# Fitting an antibody to a LUD domain-containing protein

The surface this antibody covers consists of two helices and the neighbouring loop segments of a LUD domain-containing protein. It is rich in acidic side chains, with hydrophobic residues among them.

Target sequence: MSTDDTFDEAFAAAADVSQLDRAAKSLQDNGFTVHVVDTAEQARDLVIELLPRDQAVFTALSETLRISGIAAAVEESGEFVSVRRQVGQLADDDVDGRLRLGATPDVVVGSVHAVTEDGRMVAASASGSQLGPYSAGARRAVWVVGAQKIVSDLDTALRRVRTYSLPLERRKWQAQGHDSFIGKS

Starting antibody Fv: VH: QVQLQESGPGLVKPSETLSLTCTVSGYSISDNRDLGWIRQPPGKGLEWIGSIYSEGRTYYNPSLKTRVTISVDTSKNQFSLKLSSVTAADTAVYYCARVLVTRGILTGRRILRINIWGQGTMVTVSS VL: QSALTQPPSASGSPGQSVTISCTGTSSDVGGLNYVSWYQQHPGKAPKLMIYEVSQRLSGVPDRFSGSKSGNTASLTVSGLQAEDEADYYCSSTAGNYKLVFGGGTKLTVL

Modelled complex:
């Protein structure tokens, strides 16, 4: 345990639950199918239930997907058609194969950097690896988001994105980054 | 490739304790213990026996509660069912299962479904 | 103990539609509560088909659909096929963390 002793106080828990419900309801109103879970491991099991076994699945680079075990389940279990596993099996000089596999998954699984209470999601990518599948029109997207990423408005969301790029925010992410799941499409 | 496999004696004498073990493969129970037992008497419907959940508590069907114990052995990646004082009415196929748990938006109530079933094992209670 | 009522049997000819009901109360089926449906072929374990009233699990044909009105959930199988002959169970959450099943419906394809 690396957090202050105040994280269990009733005032903080009640506010977090109300904020989560508002964001979840707003996402539903915006056309998302939303699921809420209590733990990162429950999120992993839900995501595994939702994902097809016979279609290509791309897992974006994300600490949330790594810590929850979703990335490993998709990439290493042998149960899924993993784009990252397929790319890793290509010959080192097969540049065309890498480009085709990376751009055309059937399903993308990722996270975002912030979700506003009015149901907006904000993502940034230093490498652009997430943006290809997001932009190229994967048929489905599944988003896994910790409750700590829920913020009141877009200005706060943009500040969290900037702060996430700085080393000073490592403490916040390690304490909070896998407590809940907000769902797909 | 998560798999659940029941094991234990197929024949149990009346008044004794039915004891079954579910071996879990494809993940570690220490990661997620949302697991349950369901039974089905021959030619009859499904009956939930009880479950253990990742929040740490065990819940039982009220009709069986006084006779049932469910426990977990994370070192062996197994969970177990004990049903005491059995009668012929406890003859059934017994399934272990993984329970998927979500939280209802606005209500806060937990929503349950079974997304993975074991193959089932027949237990006959006969003298 | 089953708190959910299903008809014990249902039948239809190939290509027809059949609806199986699951009736409970406001505390398990009605309101914001959710219902799941399981299919069980003879000698096999059940498998999840529909969750959260109407959501099909990946790989389930779109001829299976779920709905709810008041305290009654319904599973409709359209375009009935021979392999749909099976037992069908509804399920919900009773209170917090407790599962309940319907009594089951044997669907016969004529």
């Amino acid at each position: 345990m690396s957090t202050d002793d105040t994280f269990d106080e009733a005032f903080a828990a009640a506010a977090d639950v109300s904020q989560l419900d508002r964001a979840a309801k707003s996402l539903q109103d915006n056309g998302f199918t939303v699921h809420v879970v209590d733990t990162a491991e429950q999120a992993r099991d839900l995501v595994i239930e939702l994902l097809p076994r016979d279609q290509a699945v791309f897992t974006a680079l994300s600490e949330t997907l790594r810590i929850s075990g979703i990335a490993a389940a998709v990439e290493e279990s042998g149960e899924f058609v993993s784009v990252r596993r397929q790319v890793g099996q290509l010959a080192d000089d097969d540049v065309d194969g890498r480009l085709r596999l990376g751009a055309t998954p059937d399903v993308v699984v990722g996270s975002v950097h912030a979700v506003t209470e009015d149901g907006r999601m904000v993502a940034a990518s230093a490498s652009g690896s997430q943006l290809g599948p997001y932009s190229a029109g994967a048929r489905r997207a599944v988003w896994v988001v910790g409750a700590q990423k829920i913020v009141s408005d877009l200005d706060t969301a943009l500040r969290r994105v900037r702060t996430y790029s700085l080393p000073l925010e490592r403490r916040k992410w390690q304490a909070q980054g896998h407590d809940s799941f907000i769902g797909k499409s | 490739q998560v798999q659940l496999q029941e094991s234990g004696p197929g024949l149990v004498k009346p008044s004794e304790t039915l004891s079954l073990t579910c071996t879990v493969s494809g993940y570690s129970i220490s990661d997620n213990r949302d697991l349950g037992w369901i039974r089905q008497p021959p030619g009859k419907g499904l009956e939930w026996i009880g479950s253990i959940y990742s929040e740490g508590r065990t819940y039982y069907n009220p009709s069986l509660k006084t006779r049932v114990t469910i426990s977990v052995d994370t070192s062996k990646n197994q969970f177990s069912l004990k049903l005491s004082s059995v009668t012929a009415a406890d003859t059934a196929v017994y399934y272990c299962a993984r329970v998927l748990v979500t939280r209802g938006i606005l209500t806060g109530r937990r929503i349950l479904r079974i997304n993975i079933w074991g193959q089932g094992t027949m237990v006959t209670v006969s003298s | 103990q089953s708190a959910l009522t299903q008809p014990p049997s249902a039948s239809g000819s190939p290509g027809q539609s059949v609806t199986i009901s699951c009736t409970g109360t406001s505390s398990d089926v009605g309101g914001l509560n959710y219902v799941s449906w399981y299919q069980q072929h003879p000698g096999k374990a059940p498998k999840l088909m529909i969750y959260e009233v109407s959501q099909r699990l990946s790989g389930v044909p779109d001829r299976f659909s779920g709905s709810k009105s008041g305290n009654t959930a319904s599973l409709t199988v359209s375009g009935l096929q021979a392999e749909d002959e099976a037992d069908y169970y509804c399920s919900s959450t009773a209170g917090n963390y407790k599962l309940v099943f319907g009594g089951g419906t044997k669907l016969t394809v004529l």

Residues are numbered sequentially along each chain, not by an antibody convention. Each design mutates the parent, meaning the best design so far. All structures and binding effects described here come from a prediction model, with no laboratory test behind them.

## Design 1

The mutations are heavy-chain R103→W + I105→L + L106→N and light-chain L57→K. In the parent, R103 forms a salt bridge with target D21 and pairs backbones with target V36. I105 rests against target A24, Q28, V34 and V36, L106 contacts target D21, and L57 meets target E49.

The design ranks far worse, and the model cannot place it reliably. Losing the D21 charge pair may contribute, although the mutations cannot be judged separately.

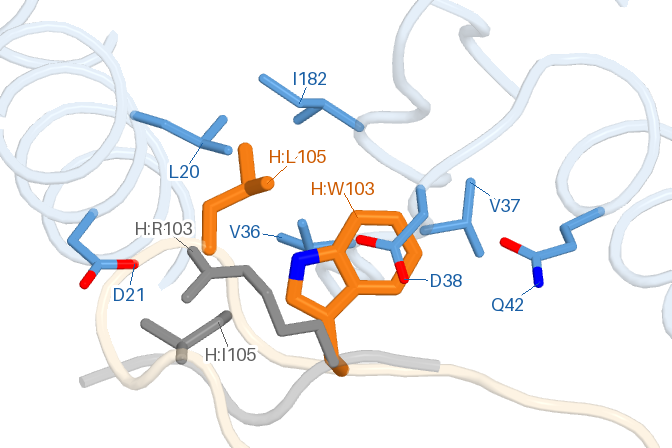
Heavy-chain I105→L and R103→W, overlaid on the parent pose near target D21 and V36, with old side chains gray, new ones orange and target residues blue. Each close-up shows one of several predicted models, with close polar atoms joined by dashes; a bond that most other predictions lack is treated as absent in the text.

## Design 2

Heavy-chain D31→K + N32→Y + R113→N + N115→R alters polar contacts. D31 and R113 form salt bridges with target R44 and E49 respectively, while N32 and N115 hydrogen-bond to target D45 and E49.

Predicted binding is much weaker, with no dependable binding geometry. Both salt bridges are given up, and lysine may be repelled by target R44.

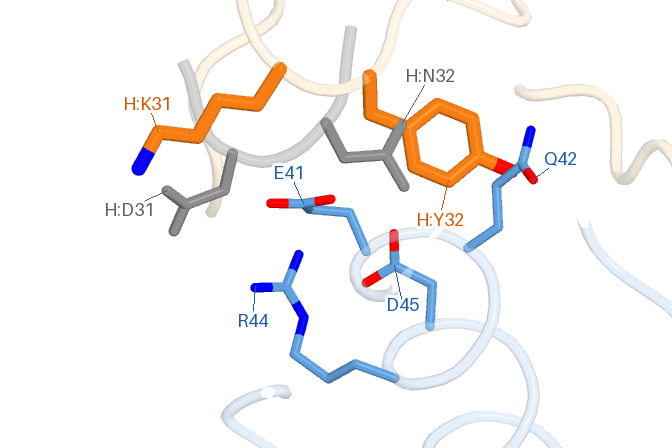
Heavy-chain N32→Y and D31→K beside target E41, R44 and D45.

## Design 3

Heavy-chain R98→L + R113→Q accompanies light-chain Y51→F + E52→Q. The arginines pair with target D45 and E49, Y51 grazes target H35 and L50, and E52 hydrogen-bonds to H35.

This design comes out far behind in the prediction, its placement uncertain. Removing positive charges that face an acidic helix is a likely cause.

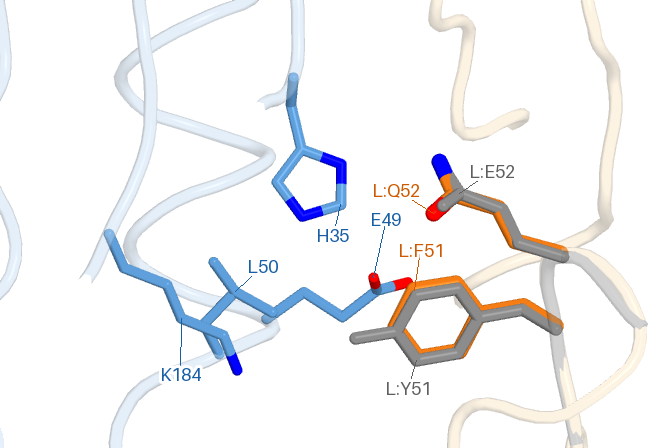
Light-chain E52→Q and Y51→F, overlaid on the parent pose near target H35 and L50.

## Design 4

In heavy-chain D31→I + N32→T + R98→E + L106→F, the original residues contact target R44, D45, D45 again and D21, respectively.

The predicted effect is strongly negative, and no trustworthy complex emerges. Glutamate at 98 would turn attraction to target D45 into repulsion.

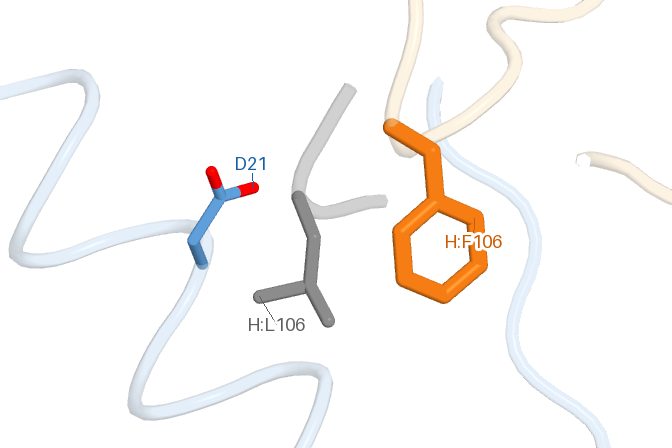
Heavy-chain L106→F, overlaid on the parent pose beside target D21.

## Design 5

Heavy-chain L100→G + T102→V + L106→G + R110→F reworks CDR-H3. L100 lies against target D45, L46 and E49, T102 against V37, and L106 against D21. R110 pairs with target D38.

The design ranks far worse and has no well-defined position on the target. The glycines may loosen the loop just as it loses packing and a salt bridge.

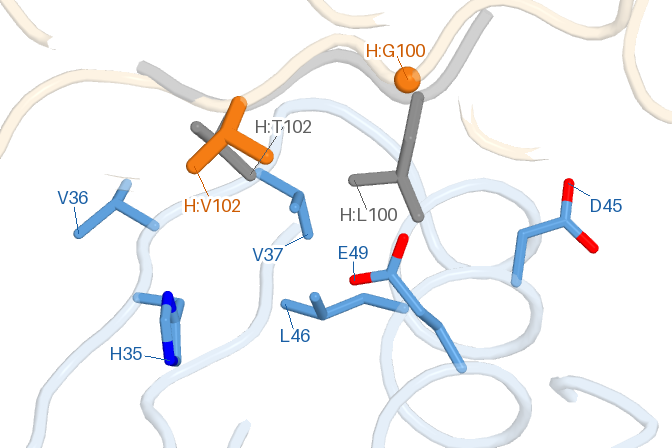
Heavy-chain T102→V and L100→G, overlaid on the parent pose near target V37, D45 and L46.

## Design 6

Heavy-chain D34→T + L106→S + R110→I changes residues that hydrogen-bond to target Q42, contact target D21 and pair with target D38, respectively.

Predicted binding is weaker. T34 makes no lasting contact, and S106 and I110 only brush the target. Heavy-chain R103 switches from target D21 to D38, suggesting that one arginine cannot serve both acids.

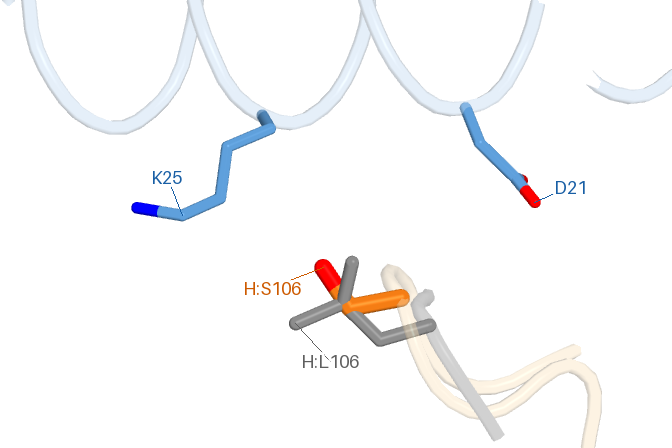
Heavy-chain L106→S near target D21 and K25.

## Design 7

Heavy-chain D31→S + D34→Y joins light-chain T93→S. D31 pairs with target R44, D34 hydrogen-bonds to target Q42, and T93 has no steady contact.

The design ranks better and becomes the parent. S31 grazes target E41, Y34 lies against target Q42, and the backbones of heavy-chain V99 and V101 now hydrogen-bond to Q42. Heavy-chain N32 trades target D45 for E41, and packing on target E49 diminishes. Shedding acids near an acidic surface and enclosing Q42 plausibly outweigh the lost salt bridge.

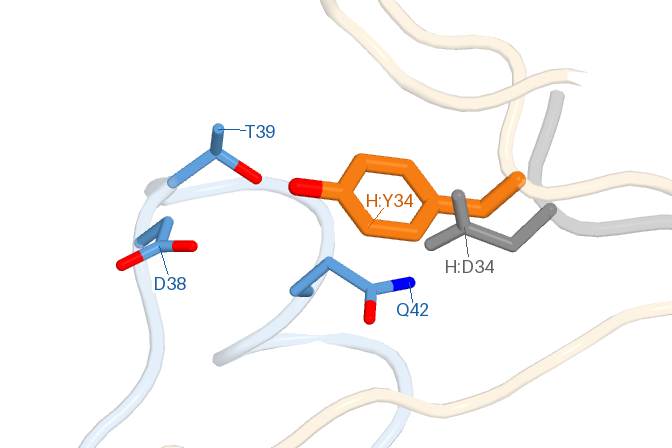
Heavy-chain D34→Y beside target D38, T39 and Q42.

## Design 8

Heavy-chain S31→N + L100→K + R113→V is combined with light-chain S58→D. S31 brushes target E41, L100 covers target Q42, D45 and L46, R113 pairs with target E49, and S58 skims target E49 through P52.

The predicted effect is sharply negative, leaving the binding mode unresolved. Target E49 loses its partner and may face a new acid, while lysine probably suits target L46 poorly.

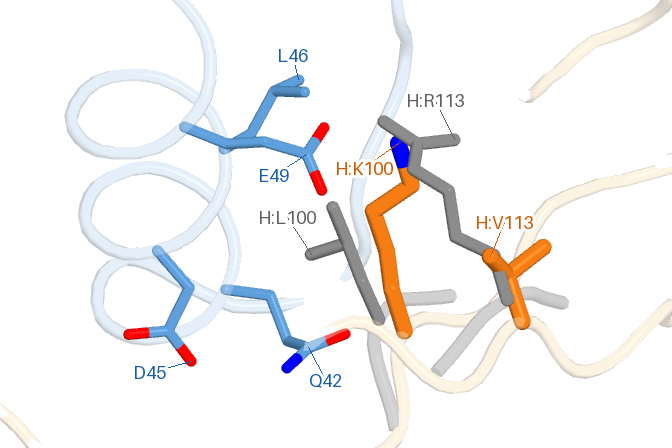
Heavy-chain L100→K and R113→V, overlaid on the parent pose near target D45, L46 and E49.

## Design 9

Here the mutations are heavy-chain N32→K and light-chain E52→Y + S58→I. N32 hydrogen-bonds to target T39 and touches E41, while E52 and S58 lightly contact target H35 and the E49 to P52 stretch.

The design ranks about level, so the parent stays. Y52 meets target T33, V34 and H35, I58 rests on target P52, and heavy-chain R33 pairs with target D45 but approaches R44. K32 makes only slight contact, and the Q42 contacts gained in design 7 disappear. Gains and losses apparently cancel.

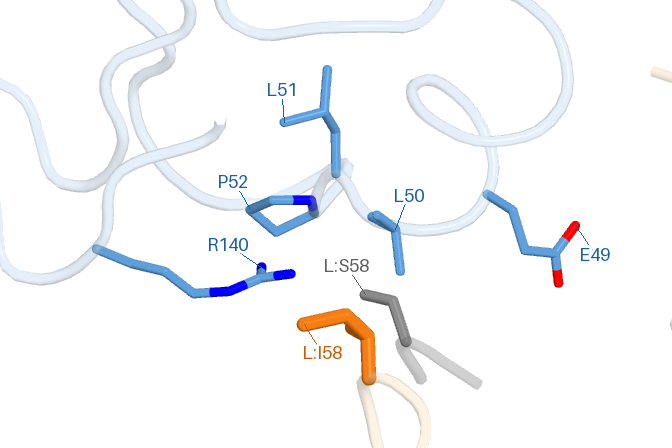
Light-chain S58→I near target L50, L51 and P52.

## Design 10

Heavy-chain R33→I + G104→E comes with light-chain Y51→W + Q55→N. Only Y51, a framework residue, touches the target, grazing H35, E49 and L50.

This design comes out ahead in the prediction and is the new parent. W51 packs against target H35, L46 and L50, while the other new residues make no steady contact. Heavy-chain I105 also reaches target D21, and light-chain S58 hydrogen-bonds to the target R53 backbone. The larger ring probably covers the hydrophobic patch better, though its contribution is not isolated.

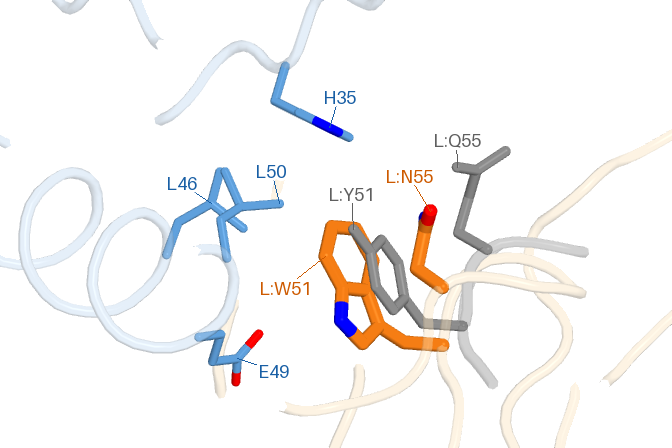
Light-chain Y51→W and Q55→N with target H35, L46 and L50.

## Design 11

Heavy-chain I105→Y + L106→V + R113→Y is paired with light-chain L57→N. I105 sits among target D21, A24, Q28 and V34, L106 contacts D21, and both R113 and L57 meet target E49.

Predicted binding is far weaker, and the model finds no convincing fit. Tyrosine may be too bulky at 105, and it cannot replace the charge at 113.

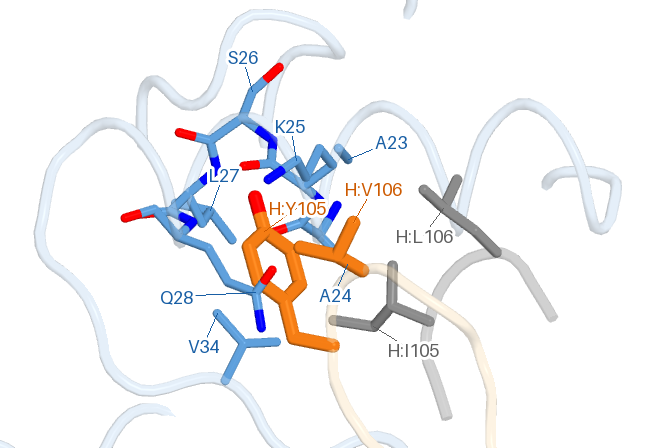
Heavy-chain I105→Y and L106→V, overlaid on the parent pose near target A24, Q28 and V34.

## Design 12

The mutations are heavy-chain V99→L + L106→G and light-chain G31→D. The V99 backbone hydrogen-bonds to target Q42, L106 packs and hydrogen-bonds with target D21, and G31 has no steady contact.

The predicted effect is roughly neutral, and the parent is retained. L99 keeps the backbone bond, G106 only skims D21, and light-chain S58 loses its bond to target R53. Leucine at 106 therefore seems dispensable here.

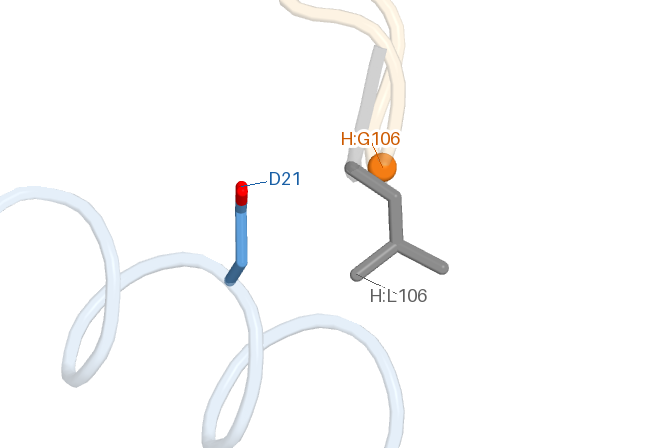
Heavy-chain L106→G beside target D21.

## Design 13

Heavy-chain S31→G + V99→F + R103→L joins light-chain W51→A. S31 brushes target E41, V99 bonds to target Q42, R103 holds target D21 and V36, and W51 covers target H35, L46 and L50.

The design ranks far worse, without a credible docked arrangement. Losing both the salt bridge and the large ring probably weakens separate anchor points.

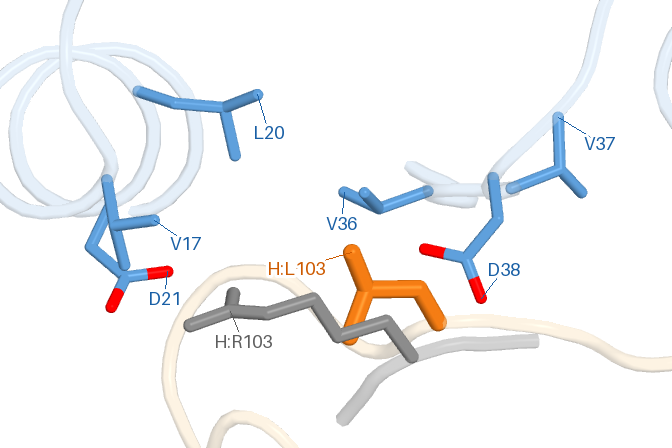
Heavy-chain R103→L, overlaid on the parent pose near target D21 and V36.

## Design 14

Heavy-chain N32→V + V101→D + I105→V accompanies light-chain W51→R. N32 touches target E41, and the V101 backbone bonds to target Q42. I105 contacts target D21, A24, Q28 and V34, and W51 covers the patch around target L46.

It comes out far behind in the prediction. V32 and D101 retain the old contacts, but D101 sits near the like-charged target D38. V105 reaches only target A24, heavy-chain L106 loses target D21, and R51 leaves the patch to pair with target E49. New polar contacts apparently cannot offset the repulsion and lost packing.

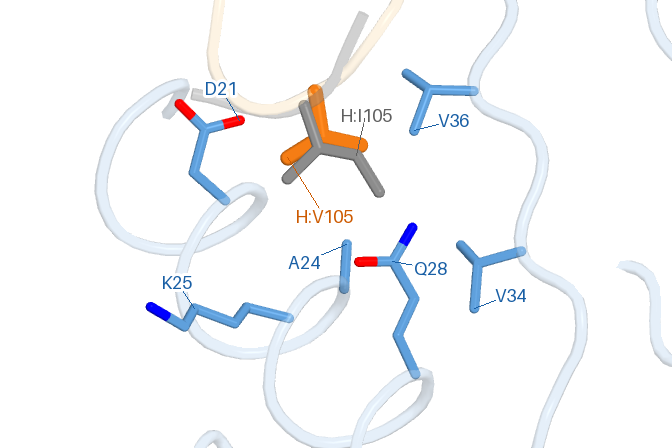
Heavy-chain I105→V near target A24, Q28 and V34.

## What the target favors

Design 10 is the best overall, carrying heavy-chain D31→S + R33→I + D34→Y + G104→E and light-chain Y51→W + Q55→N + T93→S. It ranks far better than the start, with a moderately confident predicted interface.

Final sequence: VH: QVQLQESGPGLVKPSETLSLTCTVSGYSISSNIYLGWIRQPPGKGLEWIGSIYSEGRTYYNPSLKTRVTISVDTSKNQFSLKLSSVTAADTAVYYCARVLVTREILTGRRILRINIWGQGTMVTVSS VL: QSALTQPPSASGSPGQSVTISCTGTSSDVGGLNYVSWYQQHPGKAPKLMIWEVSNRLSGVPDRFSGSKSGNTASLTVSGLQAEDEADYYCSSSAGNYKLVFGGGTKLTVL

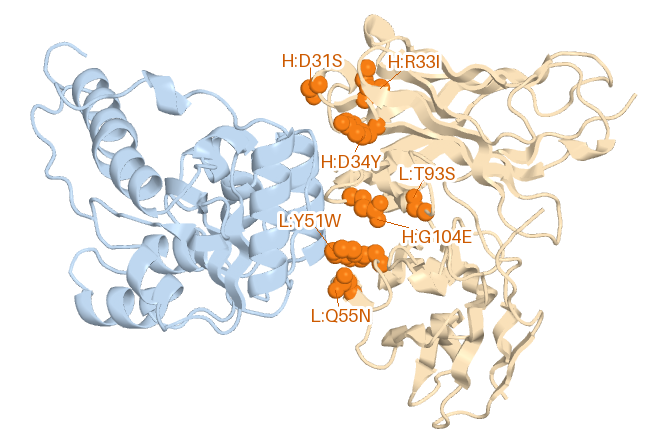
The final complex, with the target pale blue, the antibody pale orange and side chains that differ from the start as orange spheres.

The predictions favor arginines at heavy-chain 98, 103, 110 and 113, facing target D45, D21, D38 and E49. They also favor hydrophobic packing from heavy-chain L100 on target L46, heavy-chain I105 near target A24 and V34, and a large aromatic at light-chain 51 over target H35, L46 and L50. Target Q42 suits a tyrosine at heavy-chain 34 together with backbone hydrogen bonds from positions 99 and 101.

Heavy-chain 106 appears more tolerant, and the salt bridge to target R44 can be spared. The predictions argue against removing those arginines, shrinking the main hydrophobic contacts or placing acids against the target's own. Because mutations always came in groups, these preferences for single positions remain inferences.